# Substitutions in a minibinder against a putative acetyltransferase from Symmachiella dynata

Target sequence: MRHASASDLEFIAESFVKIPRFMQSGETDAYIAALPTQVDDSIRELASRYICDDDRIALVVESEGQLIACLLGEIRQPSLTAANLGDVGFISICWVEPQFRNSGCAAKLVSEAEEWFCSRGIELLEVSYMAKNETAANVWQQLGFEPFRVLAYKSLAGD

Starting binder: MLKELGKTEKEVAHEAARYLRKHGIDPSLSNAREFLKEHYPGFSEDEVSRVLSYYFFNSGFYTI

Co-folded model of the target and the binder:
């Protein structure tokens, strides 16, 4: 496990759409089906900022010369803006290739990110995941994250 | 320039989303970037990237 470099850009950029692609490959609904699945130059440009910026982190995991996992994070304003809180650490992406799931990659990535955020004075971390992603919910809760908000939708389209 | 305008990344990202939706424009990250170039030409690249990070990850989703 290491910090990403410029040579990792395409893997990092692809990570922006790997979760949508994975979720759309299984049982889906109209909301999941609408998620973006294509990488473009704007995604690549944003991915490069996660590699380079002082208030962002990009970590990658290699196995046998192949990138198999990553974590992207940033220091930002808390999701609950009415709270009198300082900046939080936000985990934007945590992706592990399916064949390497249950190998401890996610725990190692999150532990390293926690140390990095702590070194910058951050006391609170946030993560967000799709409510129907039971795997993510279980992993994040095992890692000590407590859910505090749910976004729900209702279609008003007729029969 | 966000501070000078009294706006947060979240507020500007929501403004972009509302604008694109109102005008029937696809809500891609590229189109959100074009919105910022047109309506906030004084933003630094740092400010643009922070707004776009919020714009893309506001819904947030992961798989482990």
């Amino acid at each position: 496990m290491r910090h990403a470099s410029a040579s990792d850009l395409e893997f990092i950029a692809e990570s922006f759409v790997k979760i949508p692609r994975f979720m759309q490959s299984g049982e889906t609904d109209a909301y999941i089906a609408a998620l973006p699945t294509q990488v473009d130059d704007s995604i690549r440009e944003l991915a490069s900022r996660y590699i380079c910026d002082d208030d962002r982190i990009a970590l990658v995991v290699e196995s046998e010369g192949q990138l198999i996992a990553c974590l992207l994070g940033e220091i930002r304003q808390p999701s609950l803006t009415a709270a009198n809180l300082g900046d939080v650490g936000f985990i934007s992406i945590c992706w592990v290739e399916p064949q390497f799931r249950n190998s401890g990659c996610a725990a190692k990535l999150v532990s390293e990110a926690e140390e990095w955020f702590c070194s910058r004075g951050i006391e609170l971390l946030e993560v967000s995941y799709m409510a129907k992603n039971e795997t993510a919910a279980n992993v994040w809760q095992q890692l000590g994250f407590e859910p505090f908000r749910v976004l729900a939708y209702k279609s008003l389209a007729g029969d | 320039m966000l501070k000078e305008l009294g706006k947060t990344e979240k507020e500007v990202a929501h403004e972009a989303a509302r604008y694109l939706r109102k005008h029937g424009i696809d809500p891609s990250l590229s189109n959100a970037r074009e919105f910022l170039k047109e309506h906030y030409p004084g933003f630094s690249e740092d400010e643009v990237s922070r707004v776009l990070s919020y714009y893309f990850f506001n819904s947030g989703f992961y798989t482990i």

All structures and binding outcomes here were computed by a prediction model, and none was measured.

## Trial 1: I64->L

The binder's C-terminal I64 rested against target C94. With leucine there, predicted affinity was essentially unchanged, and the starting design remained the running best. L64 added packing against target A136, V139 and W140 and hydrogen bonds involving the backbone, so extra contact at this tail apparently counted for little.

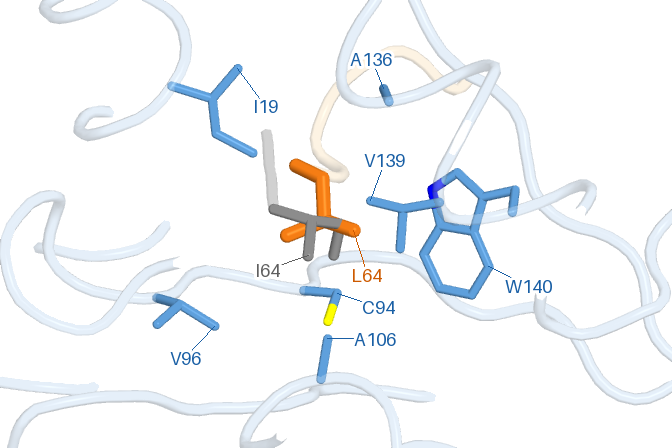
I64->L near target C94, A136 and W140, with the old side chain gray, the new one orange and target residues blue. Only one of the repeated predictions is pictured each time, with dashes for its possible hydrogen bonds; some don't hold up in repeat predictions, and the text doesn't count them.

## Trial 2: S49->L

Binder S49, in helix 3, lay against target R49 and hydrogen-bonded to target R56 through both backbone and side chain. The modelled interaction got weaker, and leucine was dropped. No reliable pose emerged, but leucine has no hydroxyl to offer the arginine, which may explain the loss.

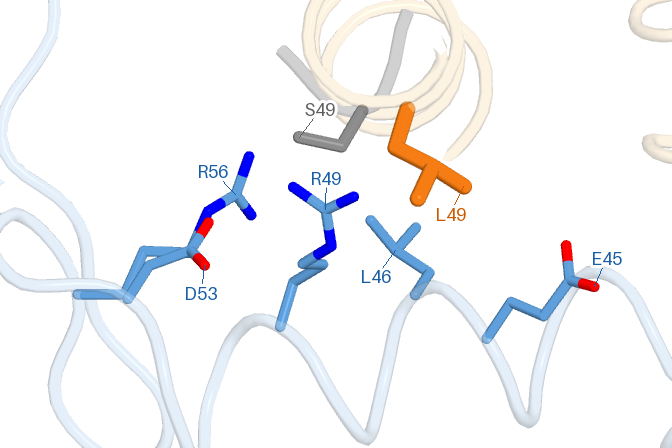
S49->L beside target R49 and R56.

## Trial 3: Y54->W/G60->L

In helix 3, Y54 packed against target R76, while G60 only grazed target S128 and Y129. Predicted affinity increased, making this the running best.

W54 reached target S79 as well as R76, L60 met target P36, and binder K10 gained a hydrogen bond to the target S79 backbone. The larger nonpolar surfaces plausibly outweighed hydrogen bonds lost to target S42 and S128, though neither substitution was tested alone.

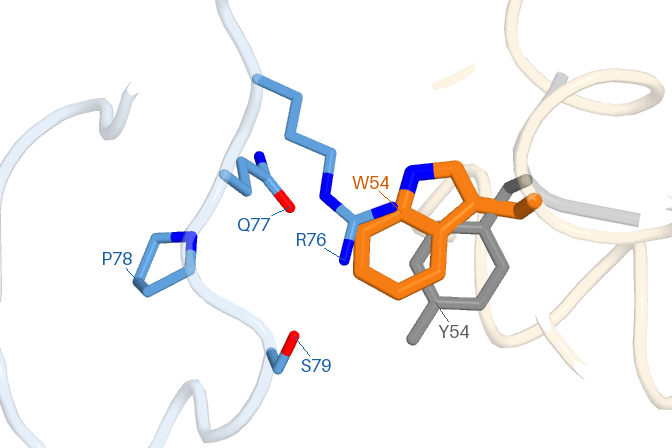
Y54->W beside target R76, Q77 and S79.

## Trial 4: E9->H/R33->K/S49->R/S53->N

E9 in helix 1 brushed target Q77, and R33 in helix 2 formed a salt bridge with target E45. In helix 3, S49 and S53 both hydrogen-bonded to target R56, and S53 also to target Y50.

The set was predicted to diminish binding sharply and was discarded. No dependable pose was found. Replacing both serines, one with a positive charge beside target arginines, is a plausible cause.

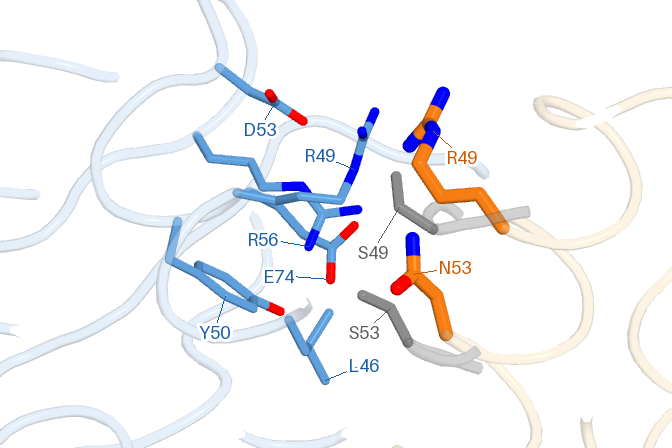
S49->R and S53->N near target R49, Y50 and R56.

## Trial 5: F57->A

F57, in helix 3, nestled among target F16, Y50, S92 and I93. Predicted affinity decreased steeply, so phenylalanine stayed. The model could not place the variant with confidence. A methyl group probably leaves this largely hydrophobic pocket unfilled, suggesting that the ring was an anchor.

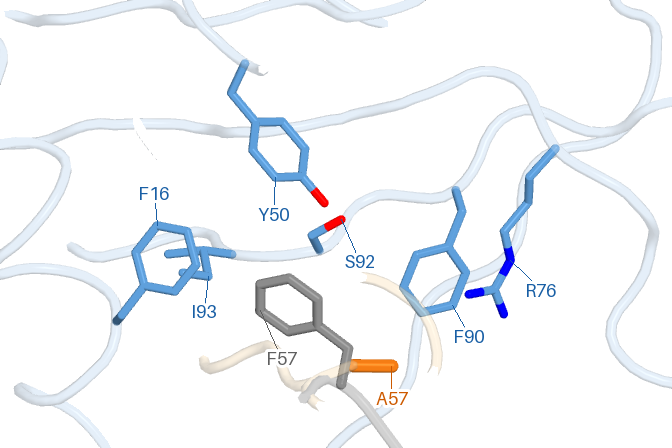
F57->A among target F16, Y50, S92 and I93.

## Trial 6: E45->M/W54->F

Binder E45, in helix 3, made only glancing contact with target R49, while W54 lay against target R76 and S79. The modelled interaction got weaker, and the pair was rejected. M45 remained peripheral, and F54 kept only target R76. The smaller ring may have covered too little, although the methionine could also have contributed.

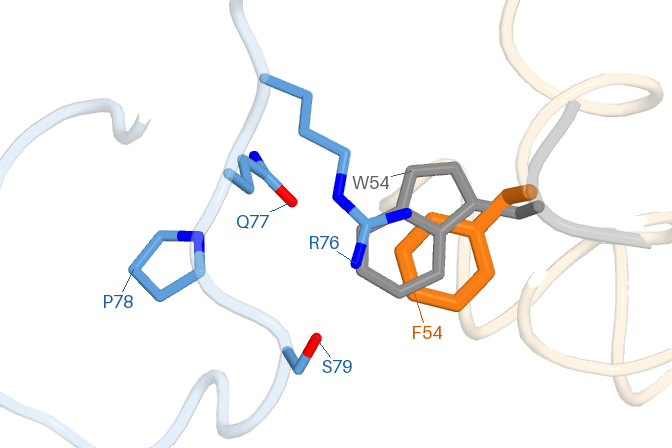
W54->F beside target R76 and S79.

## Trial 7: R33->G/S49->E/F61->S/Y62->T

R33 paired with target E45, and S49 hydrogen-bonded to target R56. In the tail, F61 and Y62 lightly touched target M130 and S128, respectively. Predicted affinity decreased, leaving the running best unchanged.

G33 had no stable contact, S61 met target P36, and T62 stayed marginal. Binder E49 lost the bonds to target R56 and sat near the like-charged target E45, while binder S30 lost its bonds to target D40 and S42. These polar losses may have outweighed new contacts elsewhere.

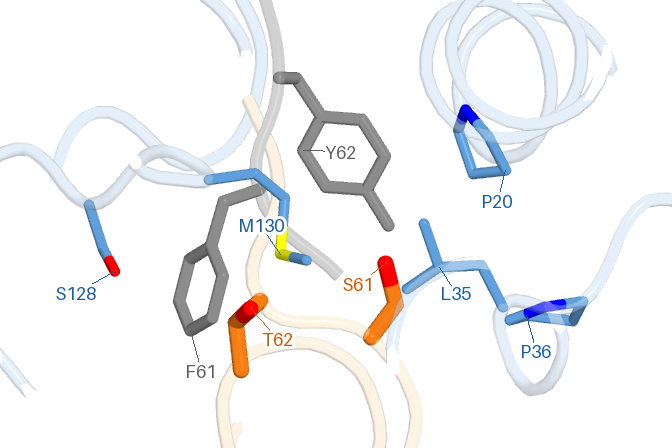
F61->S and Y62->T near target L35, P36 and M130, with the old binder overlaid on the new pose.

## Trial 8: E9->P

E9, near the beginning of helix 1, skimmed target Q77. Proline was predicted to boost binding and joined the running best.

P9 itself made no closer contact, but binder W54 now packed against target Q77, binder F61 against target P36, and the backbone of binder E45 bonded to target R49. Proline is often well suited to a helix's first turn, so the benefit may have come indirectly from a stiffer backbone.

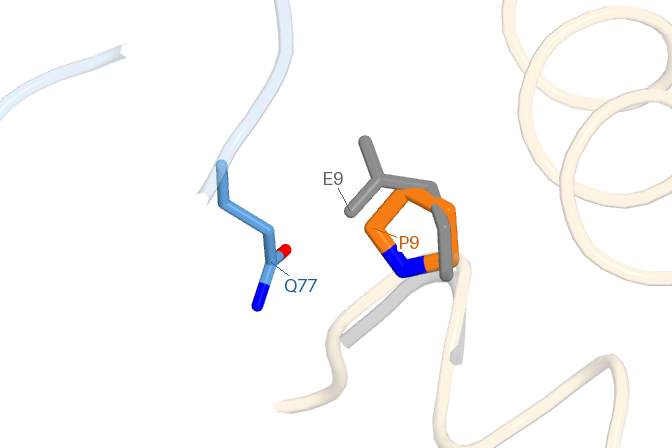
E9->P next to target Q77.

## Trial 9: S53->H

Binder S53 hydrogen-bonded to target R56 from the middle of helix 3. The modelled interaction got much weaker, and serine was retained. Without a trustworthy pose the cause is uncertain, but an imidazole ring may be too bulky for a site that suited a small hydroxyl.

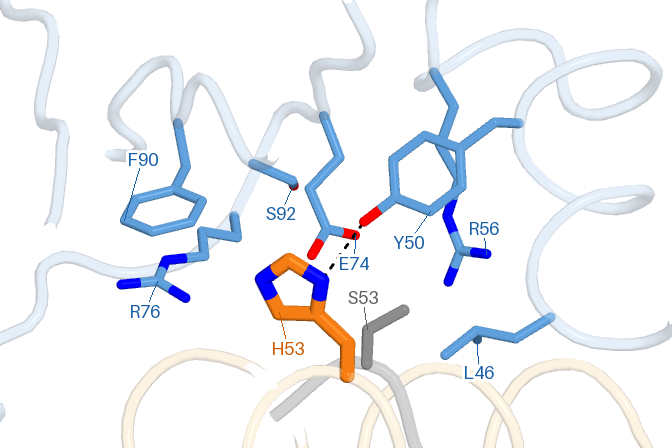
S53->H near target Y50, R56 and E74.

## Trial 10: R33->S/F56->Y/N58->D/F61->N

R33 formed its salt bridge with target E45. In helix 3, F56 packed against target F16, P36 and I43, and N58 hydrogen-bonded to target R76. F61 lay on target L35 and P36. Predicted affinity increased, and all four substitutions were carried forward.

Y56 kept the ring's packing and added a hydrogen bond to the target F16 backbone. S33 only brushed target S42, D58 had no lasting contact, and N61 kept target P36. The tyrosine hydroxyl is an appealing explanation, but it was not isolated, and binder S30 also gained a backbone bond to target D40.

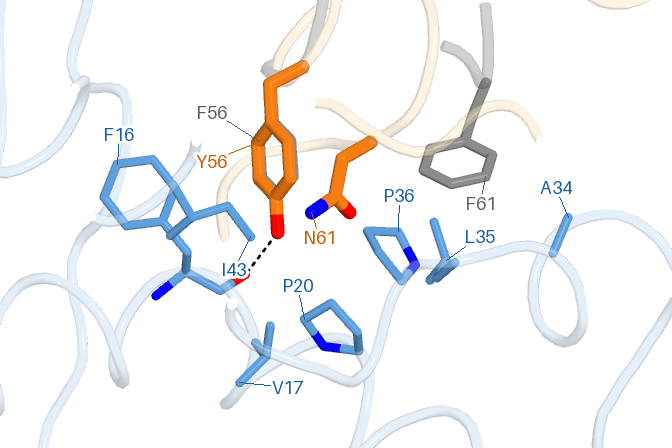
F56->Y and F61->N near target F16, L35, P36 and I43.

## Trial 11: L29->P/W54->M

L29, in helix 2, packed against target S42 and I43, and W54 against target R76, Q77 and S79. The pair was predicted to diminish binding greatly and was not kept.

P29 retained only target I43, neighbouring binder S30 lost its bond to target S42, and M54 no longer reached target S79. Proline may have disturbed the grip of helix 2, while methionine lacks tryptophan's broad, flat face.

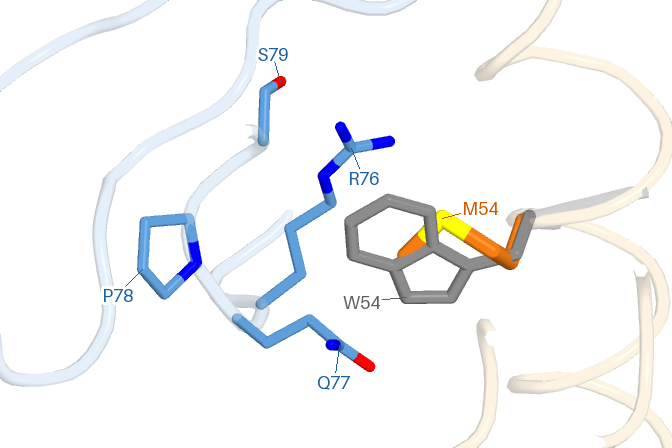
W54->M beside target R76, Q77 and S79.

## Trial 12: S30->N/I64->A

S30, in helix 2, hydrogen-bonded to target D40 and S42. I64 by now packed against target I19 and C94, with a backbone bond to target W140. The modelled interaction got stronger, and this became the running best.

N30 packed against target D40, kept the backbone bond to it, and bonded to both the side chain and backbone of target S42. A64 made only faint contacts, and binder W54 lost target S79. An amide can both donate and accept hydrogen bonds, which may suit this polar patch, but the alanine's share is unknown.

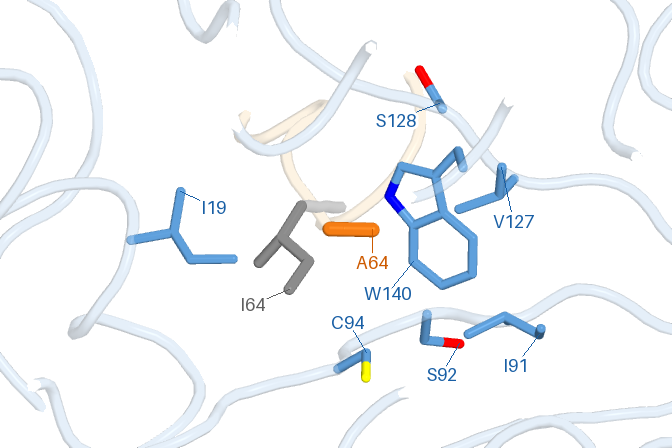
I64->A near target I19, C94 and W140.

## Trial 13: E45->V/S49->A/S53->E/Y56->F

Along helix 3, E45 grazed target R49, both serines bonded to target R56, and Y56 bonded to the target F16 backbone. Predicted affinity decreased sharply, and the set was abandoned.

V45 stayed marginal, while A49 and F56 kept their packing but lost their hydrogen bonds. Binder E53 formed a salt bridge with target R56, yet also approached the negative target E74. The new charge pairing apparently could not compensate for that repulsion and the missing hydroxyls.

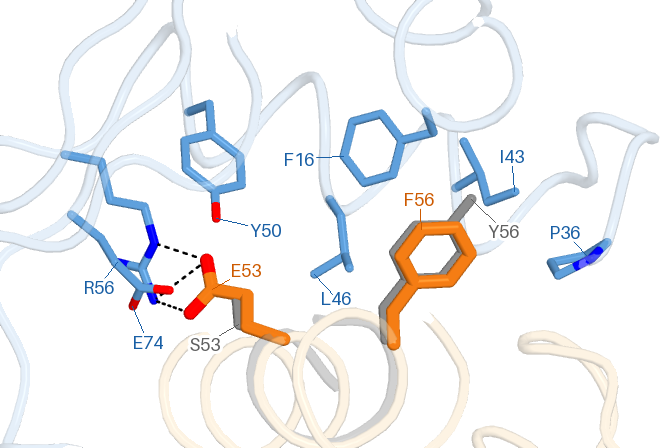
S53->E and Y56->F near target F16, R56 and E74.

## Trial 14: E45->H/Y56->M

Binder E45 was barely in contact with target R49, whereas Y56 packed against target F16, P36 and I43 and bonded to the F16 backbone. The modelled interaction got weaker, so neither substitution was adopted. H45 remained peripheral. M56 lost both the hydrogen bond and target I43, which probably mattered more than the contacts binder Y62 gained nearby.

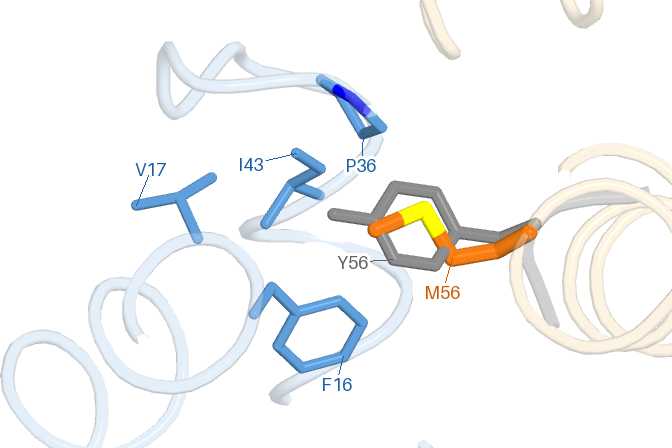
Y56->M among target F16, P36 and I43.

## Trial 15: N30->H

Binder N30 was hydrogen-bonded to target D40 and S42. Histidine was predicted to diminish binding, and asparagine stayed. H30 hardly reached either partner, suggesting that its ring could not reproduce the geometry available to a smaller polar side chain.

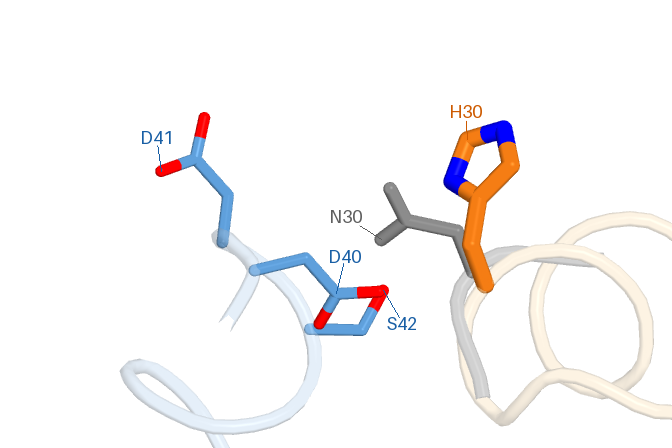
N30->H beside target D40 and S42.

## Trial 16: S49->L

This substitution returned on the current running best, where S49 still lay against target R49 and bonded to target R56. Predicted affinity decreased, and leucine was again rejected. This time a pose was available: L49 packed against target E45, L46 and R49 but had no bonds to R56. Added packing seemed a poor exchange for those bonds.

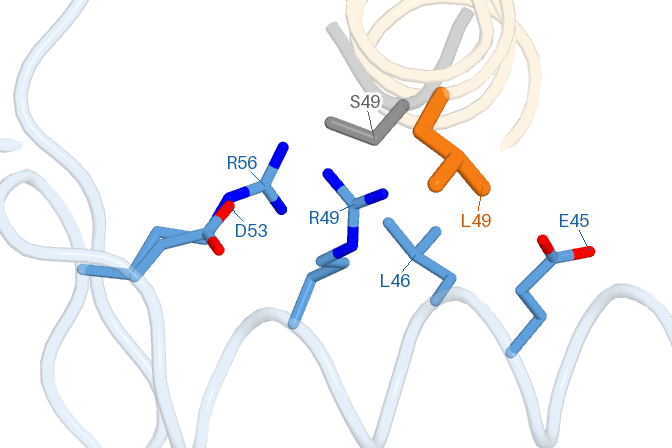
S49->L near target E45, L46, R49 and R56.

## Trial 17: T8->A/K10->R/S28->E/L29->K

Loop residues T8 and S28 brushed target Q77 and D40, respectively. K10, in helix 1, bonded to the target S79 backbone, and L29 packed against target S42 and I43.

The modelled interaction got far weaker, and the running best stood. No convincing pose remained. Lysine against hydrophobic target I43 and glutamate near target D40 are both plausible liabilities.

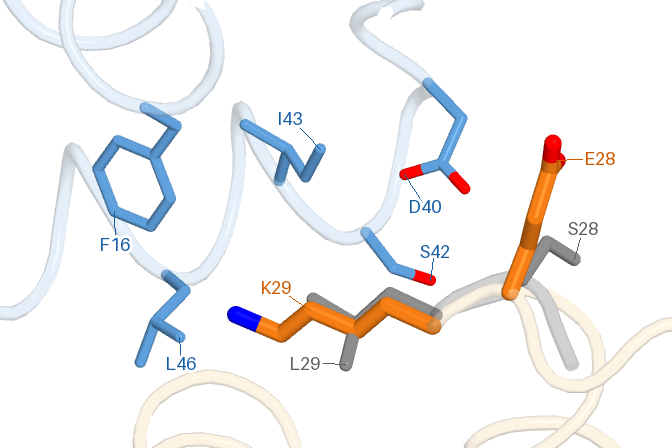
S28->E and L29->K near target D40, S42 and I43, with the variant overlaid on the earlier design's pose.

## Trial 18: N30->T/T63->N

N30 engaged target D40 and S42, while the tail residue T63 made light contacts that included target S128 and Y129. Predicted affinity decreased, and the pair was set aside.

N63 packed against target S128 and Y129. T30 still hydrogen-bonded to target D40 and S42, but lost the packing and the bonds involving backbone atoms. Its shorter reach may explain the decline, though the tail substitution cannot be excluded.

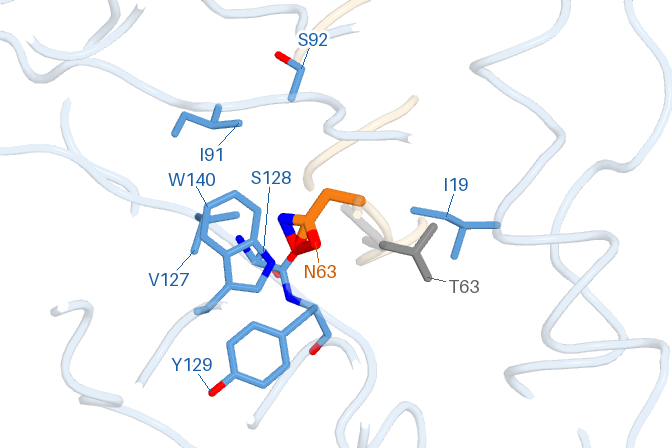
T63->N near target S128 and Y129.

## Trial 19: K10->M/E45->K/D46->E/R50->V

K10 bonded to the target S79 backbone, and binder E45 skimmed target R49. In helix 3, D46 and R50 formed salt bridges with target R49 and D55, respectively. The set was predicted to diminish binding and was not carried forward.

Binder E46 preserved its bridge and K45 stayed marginal, but M10 and V50 lost their polar links. A new bridge from binder D58 to target R76 apparently did not make up for them.

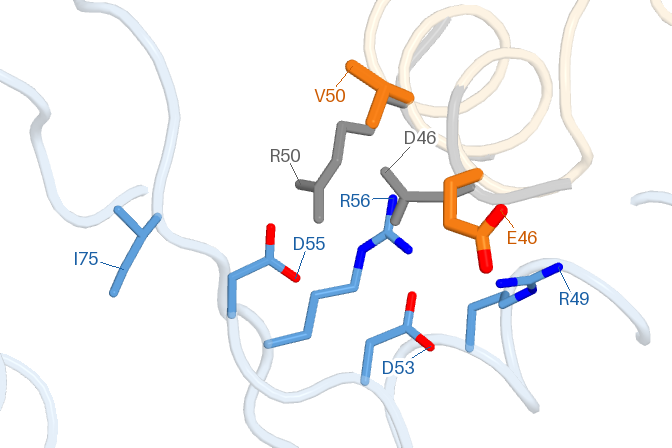
D46->E and R50->V near target R49, D55 and R56.

## The overall best design

The best design came from trial 12 and carried E9->P/S30->N/R33->S/Y54->W/F56->Y/N58->D/G60->L/F61->N/I64->A. It was predicted to bind far better than the start, with a confidently modelled interface.

Final binder: MLKELGKTPKEVAHEAARYLRKHGIDPSLNNASEFLKEHYPGFSEDEVSRVLSWYYFDSLNYTA

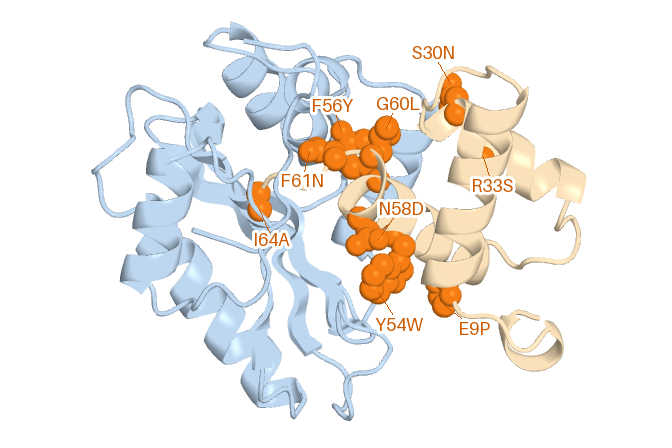
The final complex, with the target pale blue, the binder pale orange and side chains that differ from the start as orange spheres.

## What this target wants from a binder

The predictions favor an aromatic cluster on binder helix 3: F57 in the pocket around target F16, Y50 and I93, Y56 packing and bonding at target F16, and W54 over target R76 and Q77. They also favor small hydroxyls at binder positions 49 and 53, facing target R56. On helix 2, the preferred pairing was hydrophobic L29 against target I43 and the N30 amide at target D40 and S42.

With less direct evidence, they support the salt bridges of binder D46 and R50, the K10 bond to the target S79 backbone, and L60 on target P36. P9 appeared to help indirectly.

The predictions argue against shrinking the aromatic side chains, putting bulky or charged residues in place of the two serines, or using proline or lysine at binder position 29. Extra packing at the binder's C-terminus brought no clear predicted benefit.